The target is a tetratrico peptide repeat group 5 domain-containing protein from Bacillaceae, and the chain used here may be one domain of it. Repeats of this family are pairs of helices, and they commonly serve as docking surfaces for other proteins.

Target sequence: MERCIIMDGLEQAIMYRKEGQLEQAKKLIMQALQEQPNDPYTLLEAGYVHDQMELAPQAINYYEQALDNGLFGDHRKDGLLCLGSSYRAVGLYEKAKETLEIGMSEFPSCNEMYIFFAMTLYNLGDYDLAMEILLSKLAETSSDGGIQKYEEAIKFYSTRLDETFN

Starting binder, 74 residues: MTQEERDRELARAFARRFARANLPKPAEKLEEIAEEILADPNLNPRFYYFFRRVLYALRKGDYEKARKVLEKYL

Predicted structure:
Amino acid sequence: MERCIIMDGLEQAIMYRKEGQLEQAKKLIMQALQEQPNDPYTLLEAGYVHDQMELAPQAINYYEQALDNGLFGDHRKDGLLCLGSSYRAVGLYEKAKETLEIGMSEFPSCNEMYIFFAMTLYNLGDYDLAMEILLSKLAETSSDGGIQKYEEAIKFYSTRLDETFN
Amino acid sequence: MTQEERDRELARAFARRFARANLPKPAEKLEEIAEEILADPNLNPRFYYFFRRVLYALRKGDYEKARKVLEKYL
Repeated sequence: MERCIIMDGLEQAIMYRKEGQLEQAKKLIMQALQEQPNDPYTLLEAGYVHDQMELAPQAINYYEQALDNGLFGDHRKDGLLCLGSSYRAVGLYEKAKETLEIGMSEFPSCNEMYIFFAMTLYNLGDYDLAMEILLSKLAETSSDGGIQKYEEAIKFYSTRLDETFN
Repeated sequence: MTQEERDRELARAFARRFARANLPKPAEKLEEIAEEILADPNLNPRFYYFFRRVLYALRKGDYEKARKVLEKYL
């Protein structure tokens, strides 16, 4: 009975979190952690709930633990993204950059990883490269017909923003 | 050797060449080397943007920025 409640409890906690009932989600997630303190998925959900509660230092701690305990696949991708975003949120820009670099290396097709990397580069003063990445990804991923028409031009100018053409 | 390991060794080699350079004098050679590295379509995105960052700094003559970026590989 109590073991079944733990499994149902995490599923219910995820539902509460997605519905915005964050205190209830946190309560159930912390109970699940008491039973499985090193489970990377439960740690990841603890990171998510604290992140949504705007408790960035706590979220960072849980994301770090989740990754250290062997997140893989889409969960690892999301954990790296969220940790990088949380580091940026608290002004730890070099850590954010390093985390997102790992994410880009392991998940090179994850477009959102490059967006958060570009924002972090902006915070580090790498404005040209931030613009290059954002323009390239905008051109590659837009469903807007006008932007699509100019994809090649946008990509061409994205690495040449400081150049003049006569 | 994996692509990432090769790319990391390339970053180290570039960083050592930068450290030995008598800047600003041979900056054009360093820019050419970075451009050749960036032309590789197999370059891991992590290292692609690392070298883009270095190239932007070199083109602006901001050798202090270039040094800080390269420092992690020295």

The site lies mostly on target helices between Glu94 and Ile133, with Thr159 besides, and takes in the loop residues Gly125 and Asp126. It combines an oily patch (Met104, Tyr114, Phe117, Leu129, Ile133) with many acids (Glu94, Glu98, Glu101, Asp126, Asp128, Glu132) and one basic residue, Lys97.

The binder's third helix supplied most of the starting contacts. Its Tyr49 lay on the oily patch, Arg46 paired with the target's Glu101, Arg52 with Glu132, Arg53 with Asp126 and Lys60 with Asp128, while Tyr56 hydrogen-bonded to Glu132. From the fourth helix, Lys65 paired with Asp126 and Lys72 with Glu101.

Structures and verdicts alike are computed; no experiment stands behind them, and whether any design truly binds is unknown. Each mutant was built on the best design so far.

## Mutant 1: positions 21 and 45

This mutant carried serine in place of Ala21 and isoleucine in place of Pro45. Ala21, in a loop, had no steady contact with the target; Pro45, on helix 3, lay against the target's Pro108 and Tyr114.

Serine at 21 with isoleucine at 45 had a predicted effect that was favorable for binding, by a plain margin, and the mutant became the best design so far. Ile45 now touched the target's Met104, Ser105 and Tyr114, and Lys60 gained a salt bridge to Asp162, although Glu4 and Asn44 lost their hydrogen bonds to Ser105. Isoleucine's fuller oily side chain probably suited Met104 and Tyr114, but the two substitutions were not separated.

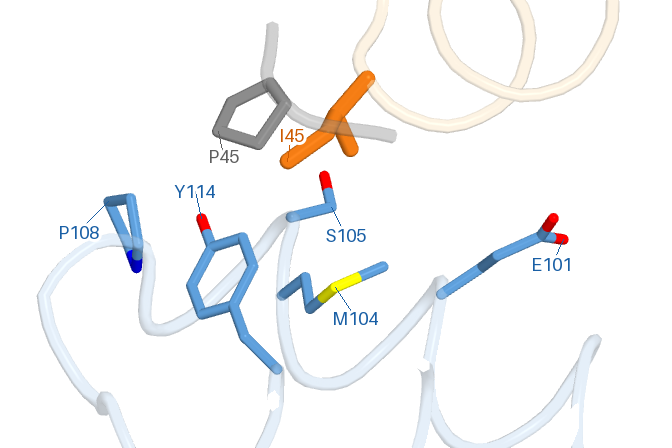
Isoleucine in place of Pro45, near the target's Glu101, Met104, Ser105, Pro108 and Tyr114; the old side chain is gray, the new one orange and the target's residues blue. Only one of the repeated predictions is pictured each time, with dashes for its possible hydrogen bonds; some don't hold up in repeat predictions, and the text doesn't count them.

## Mutant 2: positions 46, 49 and 53

Here histidine stood in place of Arg46, phenylalanine in place of Tyr49 and tyrosine in place of Arg53, all on helix 3. Arg46 had rested on the target's Glu101, and Tyr49 on Met104, Phe117, Leu129 and Ile133. Arg53 had formed a salt bridge with Asp126, despite sitting close to the like-charged Lys97.

After these substitutions, the predicted affinity for the target was far lower, and the best design so far was kept. The model could not place the mutant reliably, so its new contacts cannot be read. Tyrosine's lack of positive charge opposite Asp126 may have contributed.

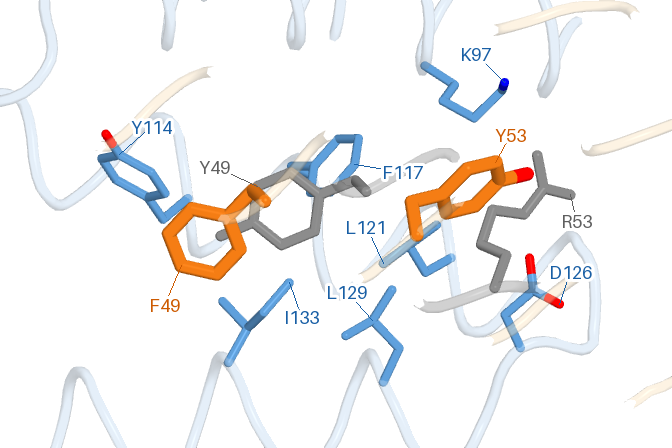
Tyrosine in place of Arg53 and phenylalanine in place of Tyr49, with the target's Lys97, Tyr114, Phe117, Leu121, Asp126, Leu129 and Ile133.

## Mutant 3: positions 49, 53 and 60

The substitutions were isoleucine in place of Tyr49, phenylalanine in place of Arg53 and arginine in place of Lys60. Tyr49 covered the oily patch and Arg53 paired with the target's Asp126, while Lys60, near the end of helix 3, formed salt bridges with Asp128 and Asp162.

Our model estimated that this trio greatly diminished binding, so the mutant was set aside. No trustworthy arrangement emerged from which to read contacts. One plausible factor is the loss of Tyr49's aromatic ring from a patch that includes Phe117.

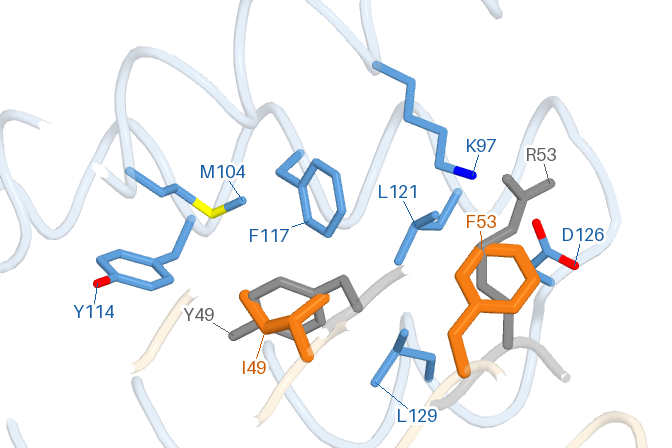
Phenylalanine in place of Arg53 and isoleucine in place of Tyr49, with the target's Lys97, Met104, Tyr114, Phe117, Leu121, Asp126 and Leu129.

## Mutant 4: positions 45, 53 and 65

Leucine was placed for Ile45, alanine for Arg53 and arginine for Lys65. Ile45 touched the target's Met104, Ser105 and Tyr114, and Arg53 paired with Asp126. Lys65, on helix 4, also paired with Asp126, and its side chain hydrogen-bonded to the backbone of Leu124.

The effect of the three substitutions on predicted binding was detrimental, plainly so, and the earlier design stood. Leu45 kept only Tyr114, and Ala53 made just fleeting contact with Asp126 and Leu129. Arg65 preserved both of its predecessor's interactions and added Gly125. The likeliest weakness was the small, uncharged Ala53, which could not form a salt bridge.

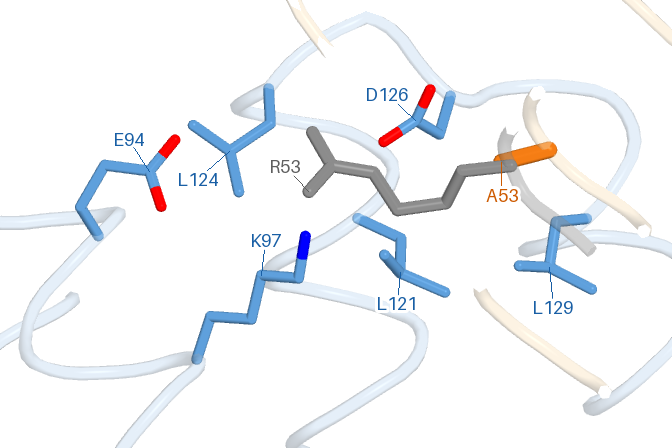
Alanine in place of Arg53, with the target's Glu94, Lys97, Leu121, Leu124, Asp126 and Leu129.

## Mutant 5: positions 56, 65 and 72

This mutant had histidine in place of Tyr56, arginine in place of Lys65 and glutamine in place of Lys72. Tyr56 lay against the target's Asp128 and Leu129 and hydrogen-bonded to Glu132. Lys65 held Asp126 and the backbone of Leu124; Lys72 made only slight contact with Glu98.

Histidine at 56, arginine at 65 and glutamine at 72 were together predicted to be unfavorable for binding, by a plain margin, and were not carried forward. His56 kept Asp128 but lost Leu129 and the hydrogen bond to Glu132. Arg65 held its old partners, and Gln72 touched nothing steadily. Histidine's smaller ring probably served position 56 less well.

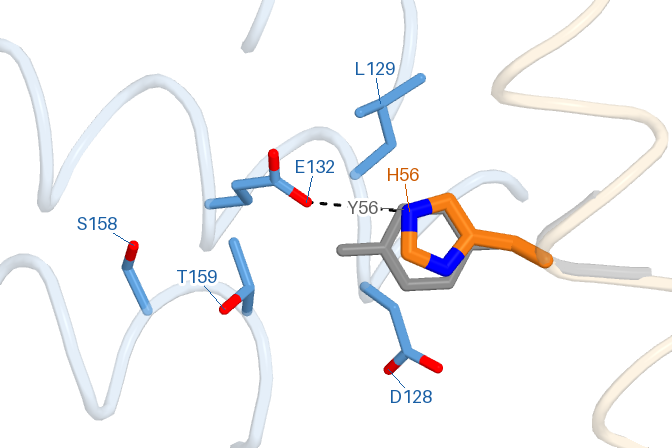
Histidine in place of Tyr56, with the target's Asp128, Leu129, Glu132, Ser158 and Thr159.

## Mutant 6: positions 28 and 65

Proline replaced Glu28, a helix 2 residue without steady target contact, and histidine replaced Lys65, which held the target's Asp126 and the backbone of Leu124.

After these substitutions, the predicted affinity was far lower, and the best design so far did not change. The mutant's position on the target was too uncertain to interpret. Proline generally fits poorly within a helix, which may have mattered here.

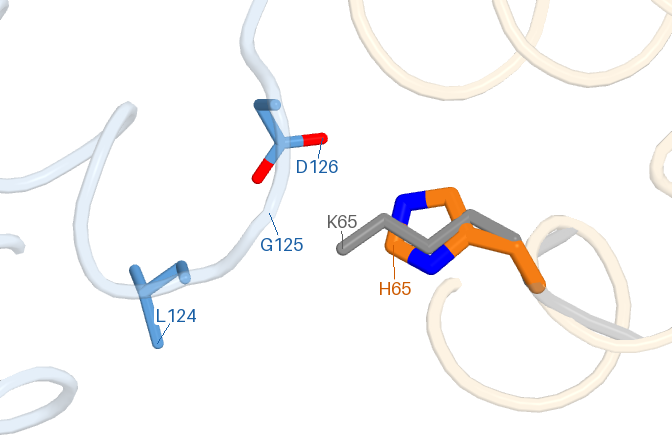
Histidine in place of Lys65, laid onto the earlier design's pose, with the target's Leu124, Gly125 and Asp126.

## Mutant 7: positions 49, 52 and 60

Three helix 3 residues changed: phenylalanine in place of Tyr49, tyrosine in place of Arg52 and arginine in place of Lys60. Tyr49 sat on the oily patch, Arg52 touched the target's Leu129 and paired with Glu132, and Lys60 paired with Asp128 and Asp162.

Our model estimated that the combination diminished binding by a large margin, and it was dropped. Again, no contacts could be assigned with confidence. Tyrosine at 52 carries no charge to answer Glu132, a possible part of the loss.

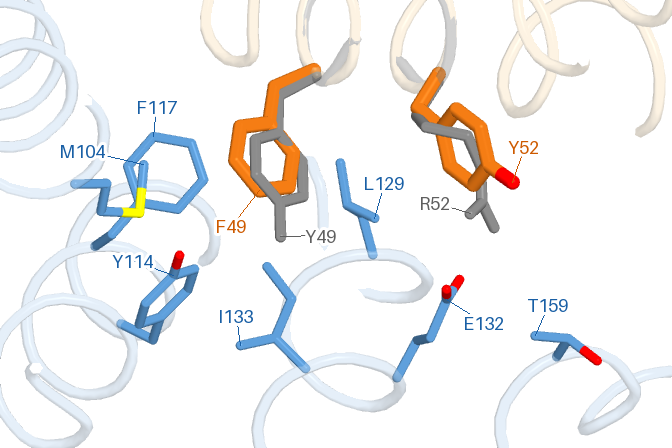
Phenylalanine in place of Tyr49 and tyrosine in place of Arg52, laid onto the earlier design's pose, with the target's Met104, Tyr114, Phe117, Leu129, Glu132, Ile133 and Thr159.

## Mutant 8: positions 6 and 65

Isoleucine took the place of Arg6, a helix 1 residue with no steady target contact, and histidine the place of Lys65, with its links to the target's Asp126 and Leu124.

The effect of this pair on predicted binding was strongly detrimental, leaving the best design so far in place. The binding arrangement was unresolved, and the earlier contacts do not explain so large a fall.

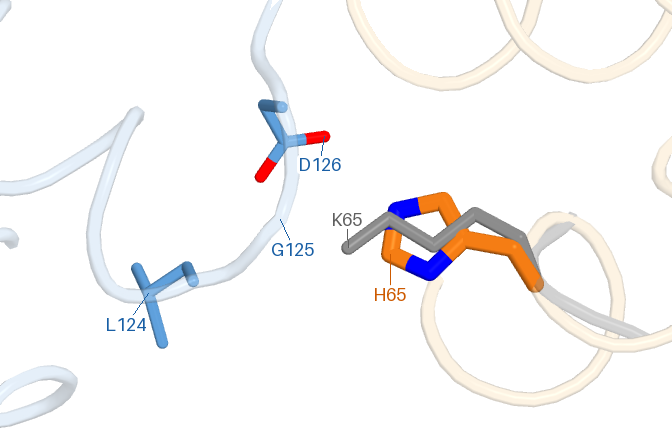
Histidine in place of Lys65, laid onto the earlier design's pose, beside the target's Leu124, Gly125 and Asp126.

## Mutant 9: positions 60 and 65

Arginine replaced Lys60, which paired with the target's Asp128 and Asp162, and histidine replaced Lys65, which paired with Asp126.

Arginine at 60 with histidine at 65 was predicted to be highly unfavorable for binding, and neither substitution was retained. The model settled on no dependable placement. Arginine preserves lysine's positive charge, so lost charge at 60 cannot be the reason; the result remains unexplained.

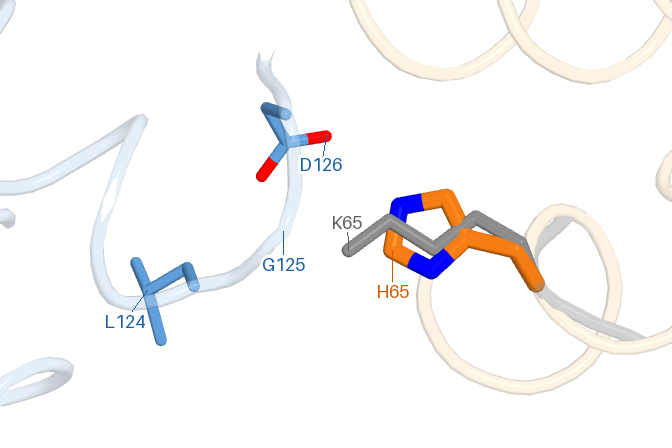
Histidine in place of Lys65, laid onto the earlier design's pose, facing the target's Leu124, Gly125 and Asp126.

## Mutant 10: positions 46 and 56

Lysine stood in place of Arg46, which rested on the target's Glu101, and arginine in place of Tyr56, which touched Asp128 and Leu129 and hydrogen-bonded to Glu132.

After these substitutions, the predicted affinity was plainly lower, and the best design so far remained. Lys46 still rested on Glu101. Arg56 formed salt bridges with Asp128 and Asp162 but gave up Leu129 and Glu132. The added charge apparently did not make up for the lost aromatic ring.

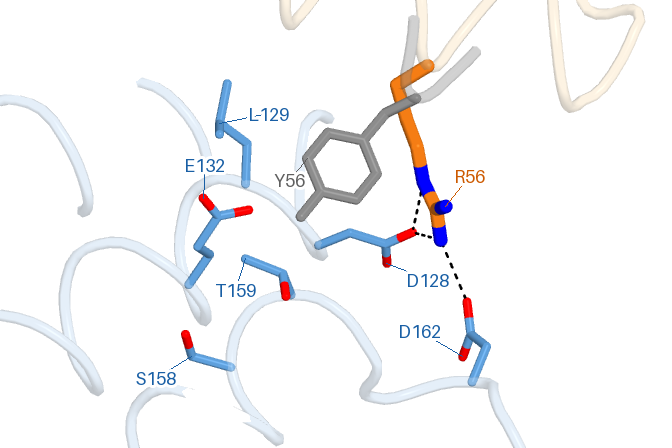
Arginine in place of Tyr56, with the target's Asp128, Leu129, Glu132, Ser158, Thr159 and Asp162.

## Mutant 11: positions 45, 56 and 60

Phenylalanine replaced Ile45, alanine replaced Tyr56 and a second phenylalanine replaced Lys60. The old residues had touched Met104, Ser105 and Tyr114 (Ile45), engaged Asp128, Leu129 and Glu132 (Tyr56), and paired with Asp128 and Asp162 (Lys60), all on the target.

Our model estimated that these substitutions greatly diminished binding, and the mutant went no further. Its contacts could not be established. Phenylalanine at 60 cannot form a salt bridge with the nearby acids, which may be one cause among several.

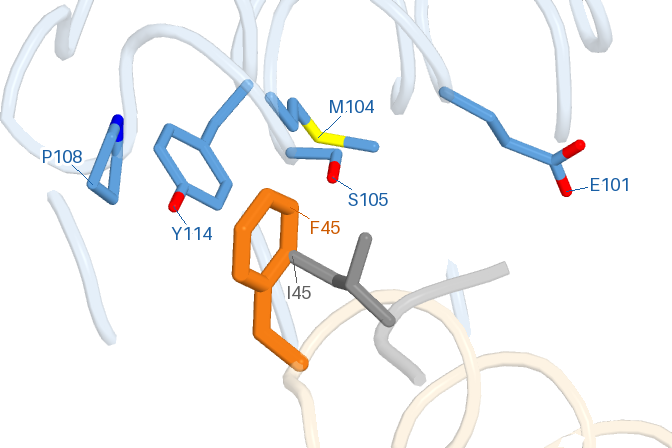
Phenylalanine in place of Ile45, with the target's Glu101, Met104, Ser105, Pro108 and Tyr114.

## Mutant 12: positions 53, 60 and 65

Alanine was introduced for Arg53, glutamate for Lys60 and glutamine for Lys65. All three original residues were positively charged and paired with target acids: Arg53 and Lys65 with Asp126, Lys60 with Asp128 and Asp162.

The effect on predicted binding was severely detrimental, and the earlier design was kept. No reliable interface could be described. Glutamate would probably be repelled by the acids that Lys60 had attracted.

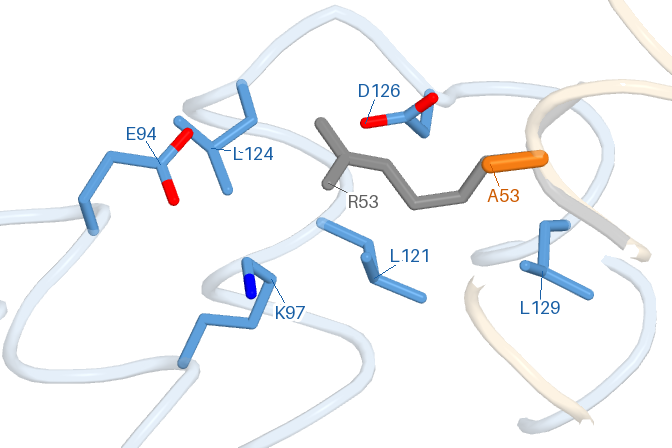
Alanine in place of Arg53, laid onto the earlier design's pose, with the target's Glu94, Lys97, Leu121, Leu124, Asp126 and Leu129.

## Mutant 13: positions 49 and 56

Phenylalanine replaced Tyr49, on the target's oily patch, and leucine replaced Tyr56, which lay on Asp128 and Leu129 and hydrogen-bonded to Glu132.

Phenylalanine at 49 with leucine at 56 was predicted to be unfavorable for binding, a plain loss, and the best design so far held its place. Phe49 kept all its predecessor's contacts and added Tyr114. Leu56 kept Asp128 and Leu129 but not the hydrogen bond, and Lys60 lost its salt bridge to Asp162. Leucine's nonpolar side chain cannot hydrogen-bond to Glu132, a likely contributor.

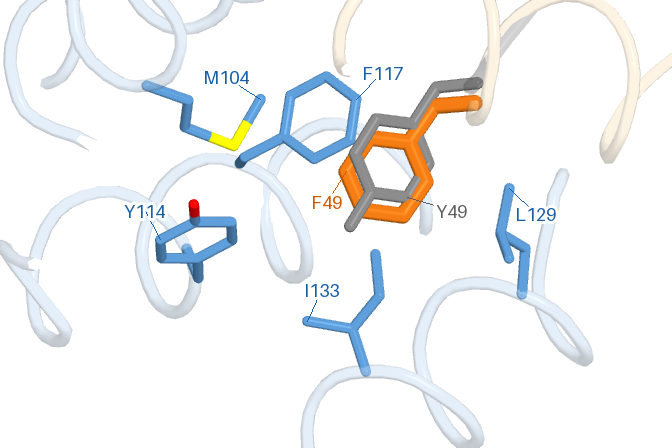
Phenylalanine in place of Tyr49, with the target's Met104, Tyr114, Phe117, Leu129 and Ile133.

## Mutant 14: positions 45, 49 and 65

The substitutions were methionine in place of Ile45, threonine in place of Tyr49 and aspartate in place of Lys65. The first two residues covered the target's oily patch, and Lys65 paired with Asp126.

After these substitutions, the predicted affinity was far lower, and none was adopted. The pose was too doubtful to yield contacts. Aspartate at 65 would place like charge near Asp126, and this may have hurt.

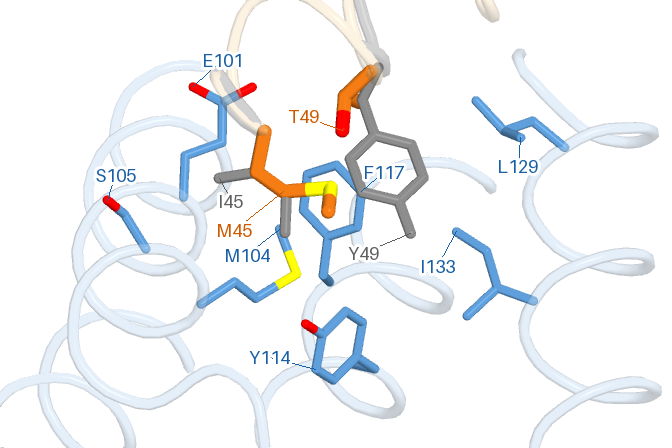
Threonine in place of Tyr49 and methionine in place of Ile45, laid onto the earlier design's pose, with the target's Glu101, Met104, Ser105, Tyr114, Phe117, Leu129 and Ile133.

## Mutant 15: positions 49 and 52

Phenylalanine replaced Tyr49, on the oily patch, and asparagine replaced Arg52, which touched the target's Leu129 and paired with Glu132.

Our model estimated that the pair diminished binding, plainly though not drastically, and the best design so far stayed. Phe49 again kept the old contacts and added Tyr114. Asn52 still touched Leu129 but, being neutral, had no salt bridge with Glu132, which probably weakened the interface.

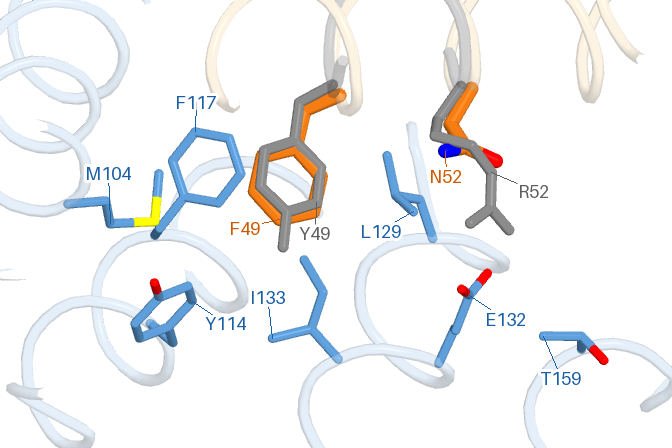
Phenylalanine in place of Tyr49 and asparagine in place of Arg52, with the target's Met104, Tyr114, Phe117, Leu129, Glu132, Ile133 and Thr159.

## Mutant 16: positions 25, 46 and 65

Glutamate replaced Lys25, a loop residue without steady target contact; serine replaced Arg46, which rested on the target's Glu101; and histidine replaced Lys65, which held Asp126 and the backbone of Leu124.

The effect of the three substitutions on predicted binding was favorable, and by a large margin; this mutant became the best design so far. His65 touched Gly125 and hydrogen-bonded to Asp126, Ser46 still rested on Glu101, and Lys72 gained a salt bridge to Glu98. Histidine's polar ring can suit an acid such as Asp126, but it had also featured in three heavy losses, so it cannot be credited alone.

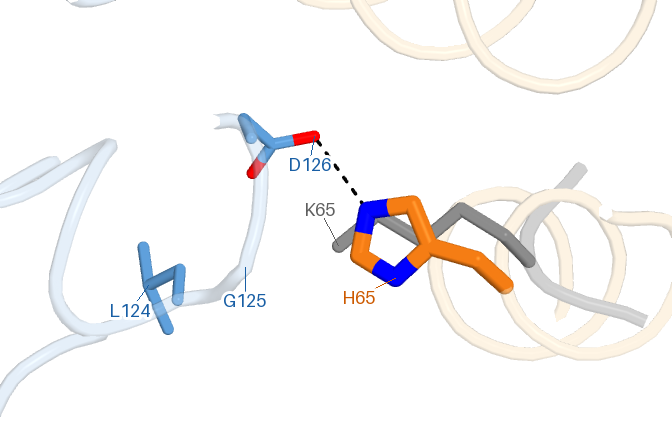
Histidine in place of Lys65, with the target's Leu124, Gly125 and Asp126.

## Mutant 17: positions 26, 50 and 60

Glycine was placed for Pro26 and leucine for Phe50, neither of which had steady target contact. Arginine was placed for Lys60, which paired with the target's Asp128 and Asp162.

Glycine at 26, leucine at 50 and arginine at 60 were together predicted to be favorable for binding, a plain gain, and all three were carried forward. Arg60 kept the salt bridge to Asp128, hydrogen-bonded to Tyr127 and to the backbone of Gly125, and lay against Tyr127. Ser46 lost Glu101, and Tyr49 lost Leu129. Arginine's larger group, with more capacity for hydrogen bonds, may account for some of the gain.

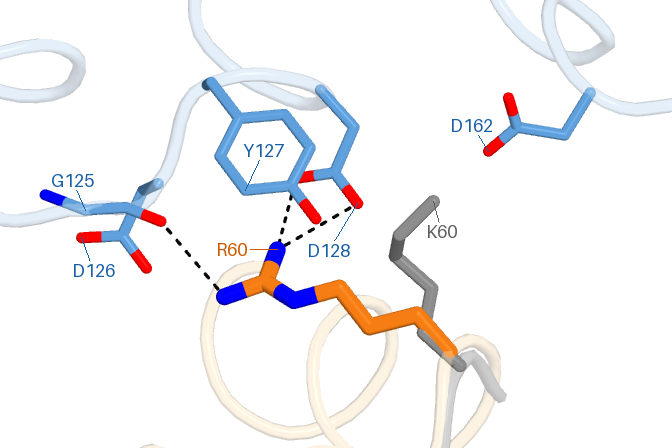
Arginine in place of Lys60, with the target's Gly125, Asp126, Tyr127, Asp128 and Asp162.

## Mutant 18: positions 45, 53 and 60

Proline replaced Ile45, lysine replaced Arg53 and lysine replaced Arg60. Ile45 touched the target's Met104 and Ser105. Arg53 paired with Glu94 and Asp126 and also touched Lys97 and Leu121, while Arg60 held Gly125, Tyr127 and Asp128.

After these substitutions, the predicted affinity was far lower, and the best design so far was retained. The mutant could not be placed with confidence. Both lysines keep the positive charge, so charge alone does not explain the fall; lysine's smaller capacity for hydrogen bonds might.

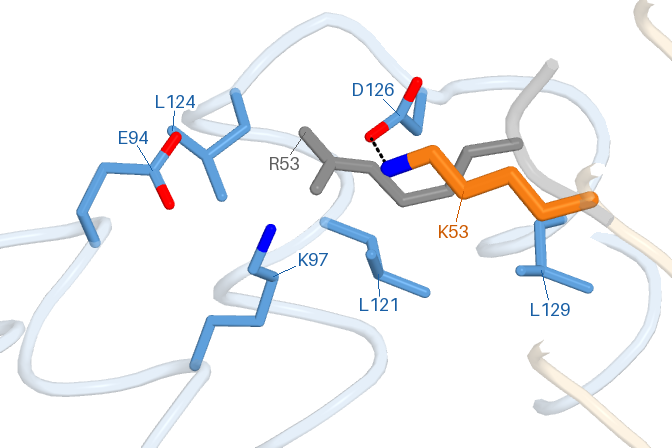
Lysine in place of Arg53, with the target's Glu94, Lys97, Leu121, Leu124, Asp126 and Leu129.

## The overall best design

The overall best was mutant 17, predicted to bind far better than the starting design.

Final binder sequence: MTQEERDRELARAFARRFARSNLPEGAEKLEEIAEEILADPNLNISFYYLFRRVLYALRRGDYEHARKVLEKYL

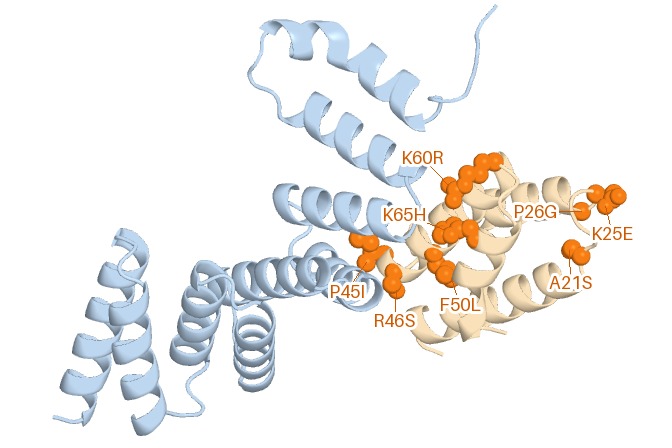
The whole final complex, with the target in pale blue, the binder in pale orange, and the side chains that differ from the start as orange spheres.

## What this target wants from a binder

The predictions favor a third helix that meets both the oily patch and the acids around it. Every mutant combined substitutions, so these lessons concern patterns rather than proven single effects.

At position 45 they favor isoleucine, near the target's Met104 and Ser105; mutants with leucine, phenylalanine, methionine or a return to proline all fell. At 49 they favor tyrosine against Met104, Phe117 and Ile133. Phenylalanine kept such contacts where they could be read, yet every mutant carrying it lost ground, always with other changes present.

Positions 52 and 53 appear to need arginine, the first for Glu132 and the second for Glu94 and Asp126. Neutral replacements accompanied losses at both, and so did lysine at 53. At 56, tyrosine combines contact with Leu129 and a hydrogen bond to Glu132; histidine, arginine, alanine and leucine all appeared in weaker mutants.

Position 60 favors a long, positive side chain near Asp128. Arginine belongs to the best design, though it also appeared in three earlier heavy losses. Histidine at 65, beside Gly125 and Asp126, has a similarly mixed history. Together these two failed in one background and succeeded in another, a caution against judging a substitution apart from its surroundings.

What the predictions advise against is acidic side chains at 60 or 65, facing the target's own acids, and the loss of positive charge at 52 or 53.